# Exploring minibinder mutations against the molybdopterin synthase catalytic subunit

The target is the catalytic subunit of molybdopterin synthase.

Target sequence: MEEIYVQITTDEISLEDAIMRVKSPNHGAIDLFIGVVRNNHDGREVSRITYDAHEKLAKRSLADICRKAMGFWPNTRYAVLHYKGELPVGGTSIVIAASSPHRAESFESCRYVIEEIKLRAPIWKKEHYLEGKSEWLPGHSLRYDAGYATELCCGKCCGEKHG

Starting binder: MDFKELPQDAEYLRLMIEFMYEKAQKGEYGSGLALFRNAILAHLYNNPENLENLSREDKERLIEVVKFYKEIWSEEDYEKIISILRQ

Structure prediction before any mutation:
Amino acid sequence: MEEIYVQITTDEISLEDAIMRVKSPNHGAIDLFIGVVRNNHDGREVSRITYDAHEKLAKRSLADICRKAMGFWPNTRYAVLHYKGELPVGGTSIVIAASSPHRAESFESCRYVIEEIKLRAPIWKKEHYLEGKSEWLPGHSLRYDAGYATELCCGKCCGEKHG
Amino acid sequence: MDFKELPQDAEYLRLMIEFMYEKAQKGEYGSGLALFRNAILAHLYNNPENLENLSREDKERLIEVVKFYKEIWSEEDYEKIISILRQ
């Protein structure tokens, strides 16, 4: 679908590529979200992060999120580029571009897309700490009103320790 | 975070099984486990035919994954999942 561009890449993410993918003659607004590796997580100093993904699965999930966004904001275009591999602090892990005729929809849809990616995208990340061992982080919480969807807590064994 | 909003088509399920089989073979625990659990439960309760209609190879792989991560399921859900995959 031309309106949706998704990429899982081992190369440095190009902001210009993301912008160019969402340009349209009738779109007067583009919003960007840029995810950057920070130097800490939960009080521990982070040295680098490794991102892992199954490319086909991740691209499918990212595209589905964008299609749902298009259902809420019909005249929109999206580019989502996610890094796979190891990044130092300051490295760019994700870029989302969202364009629309007017600014309100680009802000709203861009925010929607990043929040859904954080909840649903099957992209694992492993933080490497300056002190202690590296861990694959627990997934974000997915709660279901069916009474059984409970967030898994740790990168080693779910339900092993305290809550 | 309604699990009805997760993709429920057969191709998404197959790709999820492929990814999780790779992770289980490596003995990895991590950020994708909650998503996997919720995706399987969504199929179990909303579209069980998608589990029933998996190829024999995909059923065998999924059984191995479900058993490897046995602690993420309730006993009831574990038994239902295994039962449907072994038919």

All structures and changes in binding described here are computed predictions, not measurements.

## p.Leu33Tyr + p.Asn38Trp

What do two new aromatic side chains do in the binder's helix 2?

Prediction: The design ranks lower than the starting binder. Leu33 grazes target Trp124, whereas Tyr33 grazes target Arg143, and position 38 has no stable partner either way. The binder shifts, and its Met20 and Lys23 lose contact with Trp124 while Ser31 and Leu35 gain it, apparently a poor exchange.

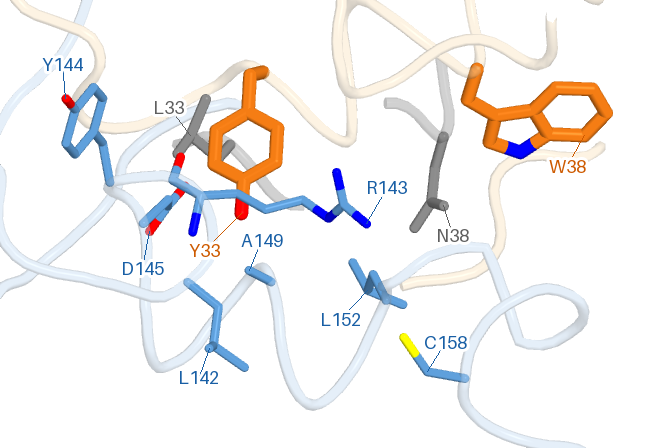
p.Leu33Tyr + p.Asn38Trp near target Arg143, Tyr144 and Leu152, with old side chains gray, new ones orange and target residues blue. Only one of the repeated predictions is pictured each time, with dashes for its possible hydrogen bonds; the text follows the consensus of the predictions, so the two can differ.

## p.Phe19Tyr

How does adding a hydroxyl to this helix 1 ring play out?

Prediction: Predicted affinity is much lower. Phe19 nestles against target Ala53, His54, Leu57 and Trp124. Tyrosine loses Ala53 as the binder moves, suggesting that this largely nonpolar site accommodates the hydroxyl poorly.

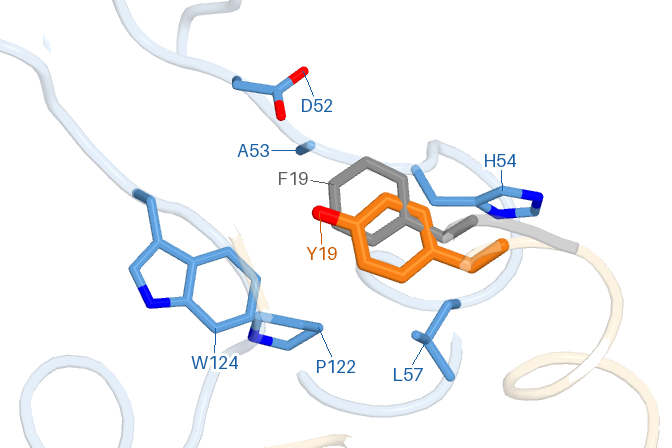
p.Phe19Tyr among target Ala53, His54, Leu57 and Trp124.

## p.Lys23Gln + p.Asn38His

What if helix 1 loses a charge and helix 2 gains a histidine?

Prediction: The pair is predicted to weaken binding. Lys23 forms a salt bridge with target Asp52 and lies against target Trp124; glutamine offers only a hydrogen bond to Asp52. His38 gains contact with target Cys153, but the two mutations' effects cannot be separated.

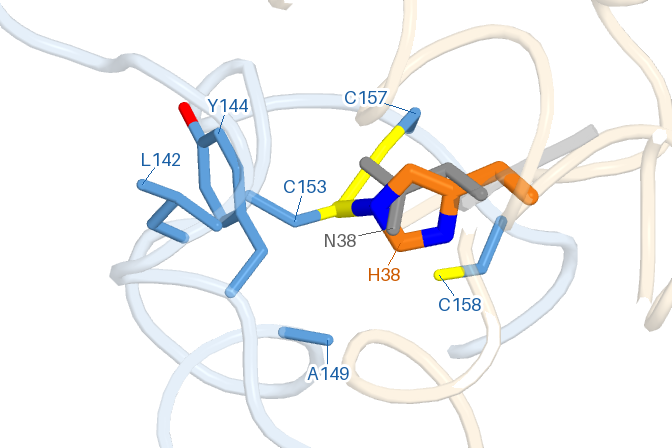
p.Asn38His near target Tyr144 and Cys153.

## p.Lys23Tyr

Does an aromatic ring suit position 23?

Prediction: The modelled interface deteriorates sharply. Tyrosine only skims target Asp52 and Trp124. Losing both the salt bridge and lysine's close packing probably explains the large drop.

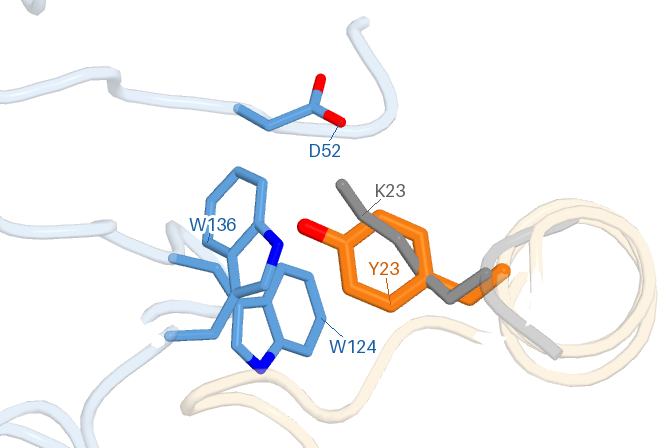
p.Lys23Tyr beside target Asp52, Trp124 and Trp136.

## p.Lys23Ile

How about a branched hydrocarbon there?

Prediction: This design ranks lower. Isoleucine preserves contact with target Trp124 but cannot pair with target Asp52. Binder Lys26 takes over the salt bridge in a shifted pose, apparently without fully compensating.

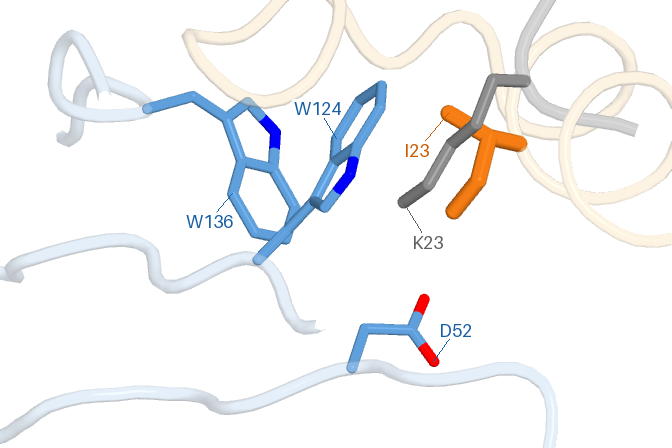
p.Lys23Ile beside target Asp52, Trp124 and Trp136.

## p.Lys23Val

Does the smaller valine behave differently?

Prediction: Valine is also predicted to be deleterious. Again, contact with target Trp124 survives and binder Lys26 pairs with target Asp52. Position 23 seems to favor lysine's combination of hydrocarbon stem and charged tip.

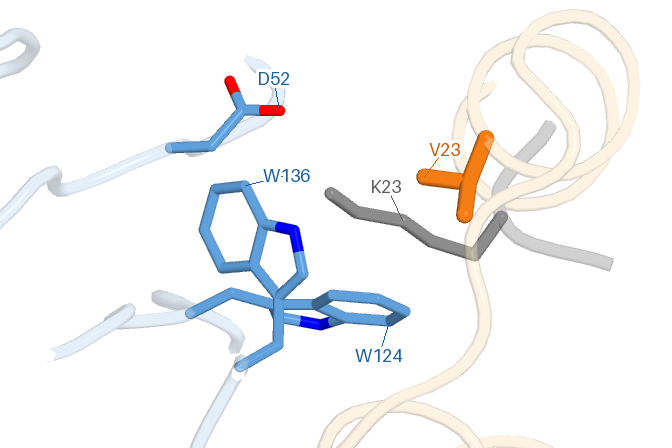
p.Lys23Val beside target Asp52, Trp124 and Trp136.

## p.His43Ile + p.Trp73Phe

What follows from an isoleucine in helix 2 and a smaller ring at loop position 73?

Prediction: The modelled interface improves greatly, and this becomes the working design. Position 43 makes no lasting target contact before or after, and Phe73 gives up tryptophan's faint touch on target Tyr148. The binder shifts, bringing its Phe19 against target Asp52. These contacts hardly explain the gain; better packing within the binder is possible, but neither mutation can be credited alone.

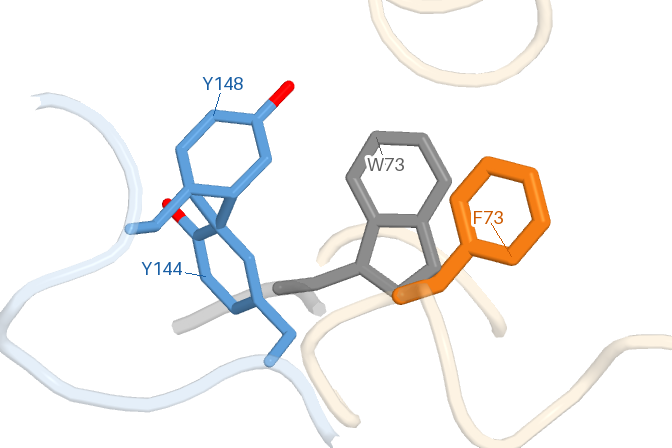
p.Trp73Phe near target Tyr144 and Tyr148.

## p.Met1Gly + p.Tyr12Trp

What happens with a trimmed first residue and a larger ring in helix 1?

Prediction: The pair ranks far lower than the working design. Position 1 has no stable target partner in either form. Trp12 retains tyrosine's contact with target Leu57, adds target Arg60 and hydrogen-bonds to target Ser61. The binder moves and its Phe19 leaves target Asp52, but the contacts do not clearly account for the drop.

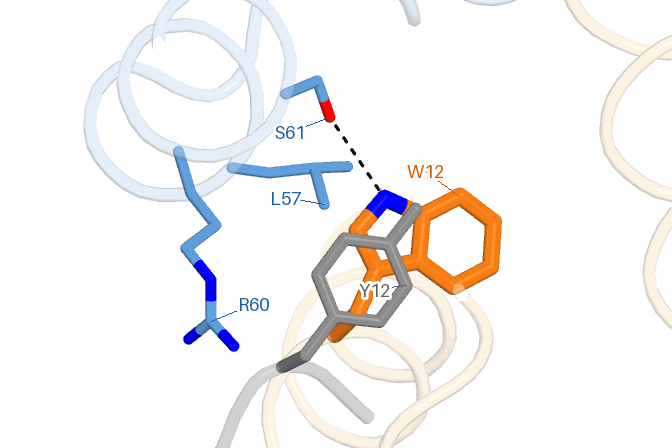
p.Tyr12Trp beside target Leu57, Arg60 and Ser61.

## p.Tyr29Arg

Does a positive charge suit this binder loop?

Prediction: Predicted affinity is lower. Tyrosine brushes target Trp124 and Trp136; arginine brushes these and target Leu137. It forms no salt bridge, so its charge may go uncompensated beside a nonpolar surface.

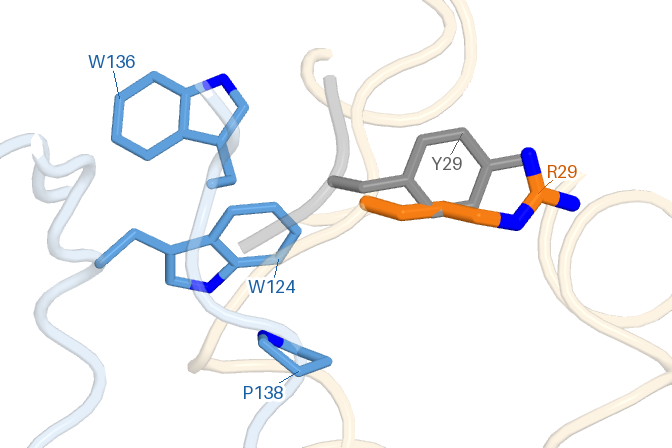
p.Tyr29Arg near target Trp124, Trp136 and Pro138.

## p.Gln25Glu

What does a new negative charge do in helix 1?

Prediction: The mutation is predicted to be roughly neutral and is not kept. Neither side chain engages the target consistently. Binder Phe19 loses target Asp52 here too, suggesting that this contact alone matters little.

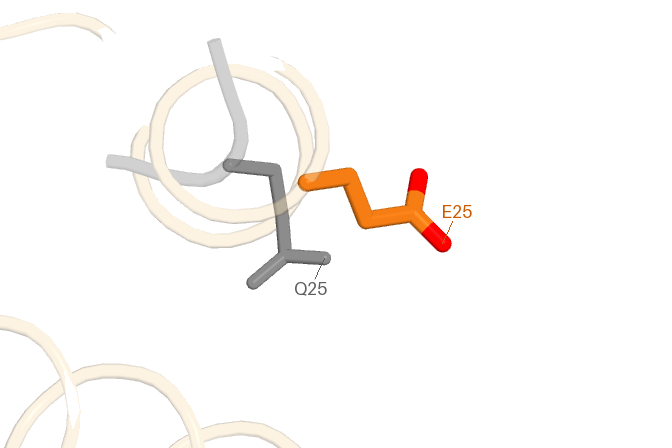
p.Gln25Glu, with no target residue close enough to show.

## p.Leu35Tyr

Can tyrosine stand in for this helix 2 leucine?

Prediction: It is predicted to weaken binding substantially. Both side chains rest against target Arg120 and Pro122, and tyrosine adds a hydrogen bond to target Ser61. The pose changes, so accommodating the larger ring may cost more than that bond returns.

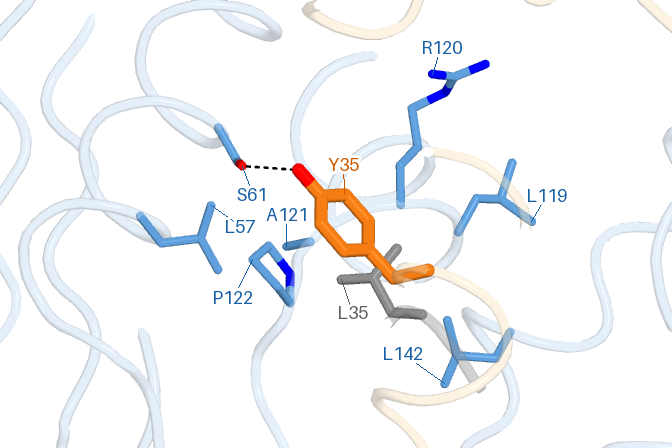
p.Leu35Tyr among target Ser61, Arg120 and Pro122.

## p.Gly32Gln

What if this helix 2 glycine gains a polar side chain?

Prediction: The modelled interface deteriorates. Glycine only grazes target Trp124, while glutamine presses against target Pro122 and Trp124 and hydrogen-bonds to the target backbone at Lys118 and Ala121. However, binder Ser31 loses its hydrogen bond to the backbone of target Lys125. Glycine may permit the close approach that bond needs.

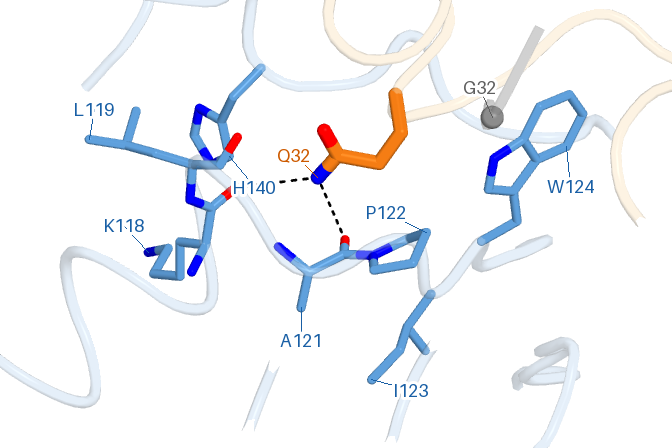
p.Gly32Gln near target Lys118, Ala121, Pro122 and Trp124.

## p.Glu5Asp

Does the length of this acidic loop residue matter?

Prediction: Predicted affinity is about the same, and Glu5 stays. Both acids pair with target Lys68 and touch target Arg120. Aspartate adds a salt bridge to Arg120, but either length seems adequate for this basic patch.

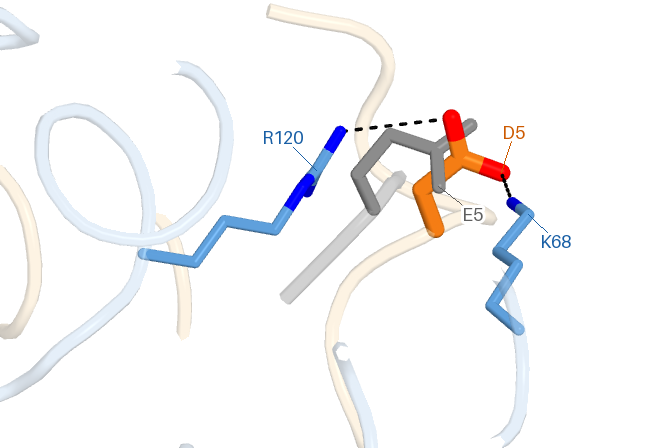
p.Glu5Asp beside target Lys68 and Arg120.

## p.Leu15Val + p.Phe73Trp

What comes of shortening a helix 1 leucine while restoring the loop tryptophan?

Prediction: The design ranks far lower. Leu15 normally meets target Lys56 and Leu57, while Phe73 has no regular target partner. The mutant cannot be placed reliably, so its contacts are unknown. Valine's shorter reach and lower helix propensity could contribute, as could the reversal at position 73.

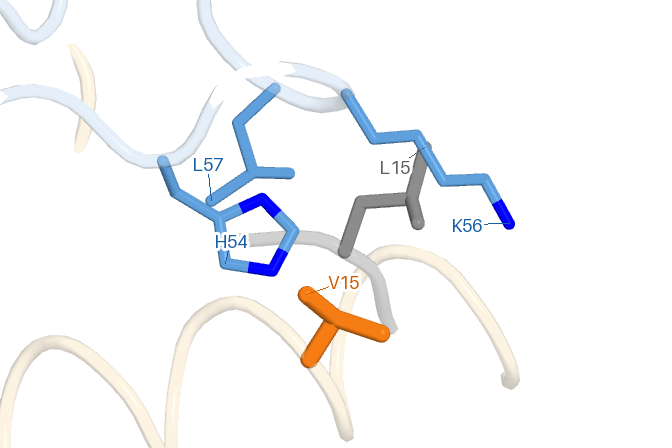
p.Leu15Val near target His54, Lys56 and Leu57.

## p.Met16Tyr

How does a ring fare in place of this helix 1 methionine?

Prediction: It is predicted to strengthen binding and joins the working design. Tyr16 keeps methionine's contact with target Leu57 and also reaches target Pro122, plausibly filling the space between two nonpolar surfaces. Binder Tyr12 and Leu35 gain contacts with target Arg60 and Ala121, respectively.

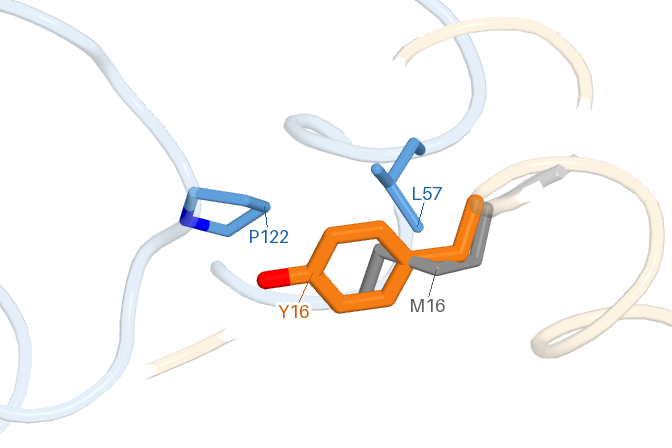
p.Met16Tyr beside target Leu57 and Pro122.

## p.Glu18Gln

What if this helix 1 acid becomes an amide?

Prediction: The mutation is predicted to be strongly deleterious. Glu18 hydrogen-bonds to target His54, whereas glutamine finds no lasting partner, perhaps because its amide is a weaker acceptor. Binder Ser31 also loses its backbone hydrogen bond with target Leu137, and binder Leu35 leaves target Arg120 and Ala121.

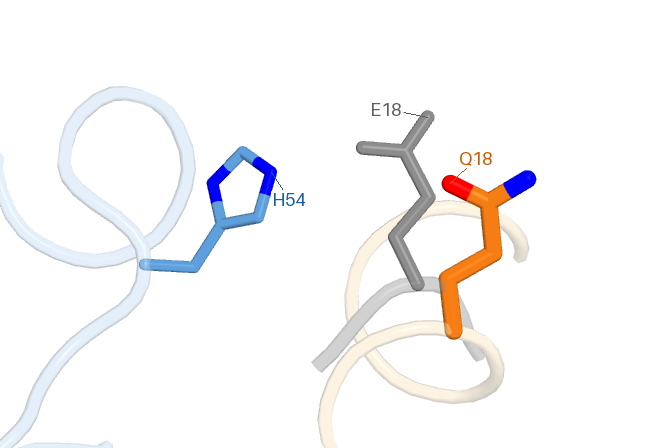
p.Glu18Gln beside target His54.

## p.Ala39Thr

What does a small, branched, polar residue do here in helix 2?

Prediction: Predicted affinity is higher, and the mutation is kept. Neither alanine nor threonine stays in contact with the target. The binder shifts and its Tyr12 gains target Ser61, so the effect is probably indirect, though its cause is unclear.

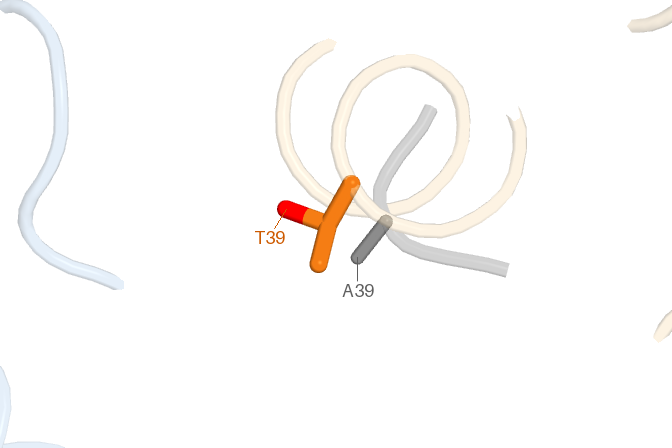
p.Ala39Thr, with no target residue close enough to show.

## p.Met16Tyr + p.Ala39Thr + p.His43Ile + p.Trp73Phe

The best design overall carries these four mutations and ranks far higher than the starting binder, with a confidently modelled interface.

Final binder: MDFKELPQDAEYLRLYIEFMYEKAQKGEYGSGLALFRNTILAILYNNPENLENLSREDKERLIEVVKFYKEIFSEEDYEKIISILRQ

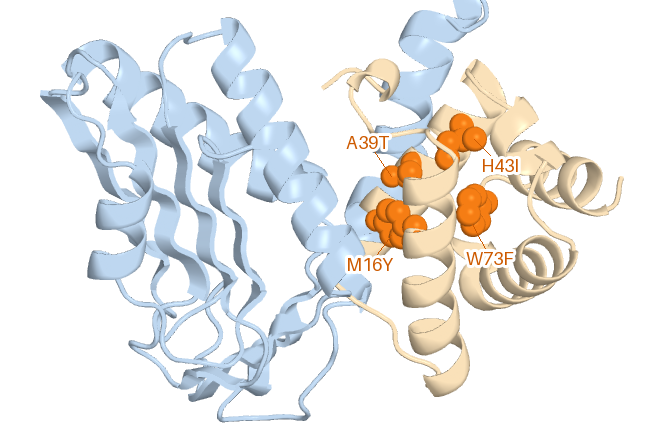
The final complex, with the target pale blue, the binder pale orange and the mutated side chains as orange spheres.

## What this target wants from a binder

The predictions favor a hydrophobic face on helix 1. Binder Tyr12, Leu15, Tyr16 and Phe19 gather around target Leu57, with Tyr16 extending to target Pro122 and Phe19 to target Trp124. On helix 2, they favor leucine at 35 against target Arg120, Ala121 and Pro122, and glycine at 32.

The favored polar partners are specific: binder Glu18 for target His54, binder Lys23 for target Asp52, and apparently binder Ser31 for the backbone of target Lys125. Either acid serves at binder position 5.

The predictions argue against a hydroxyl on binder Phe19, removing the charge at 18 or 23, arginine at 29, glutamine at 32 and tyrosine at 35. They support retaining Thr39 and the Ile43 and Phe73 pair, even though these make no lasting target contact. Extra hydrogen bonds from bulkier side chains are, by themselves, a poor guide to predicted affinity.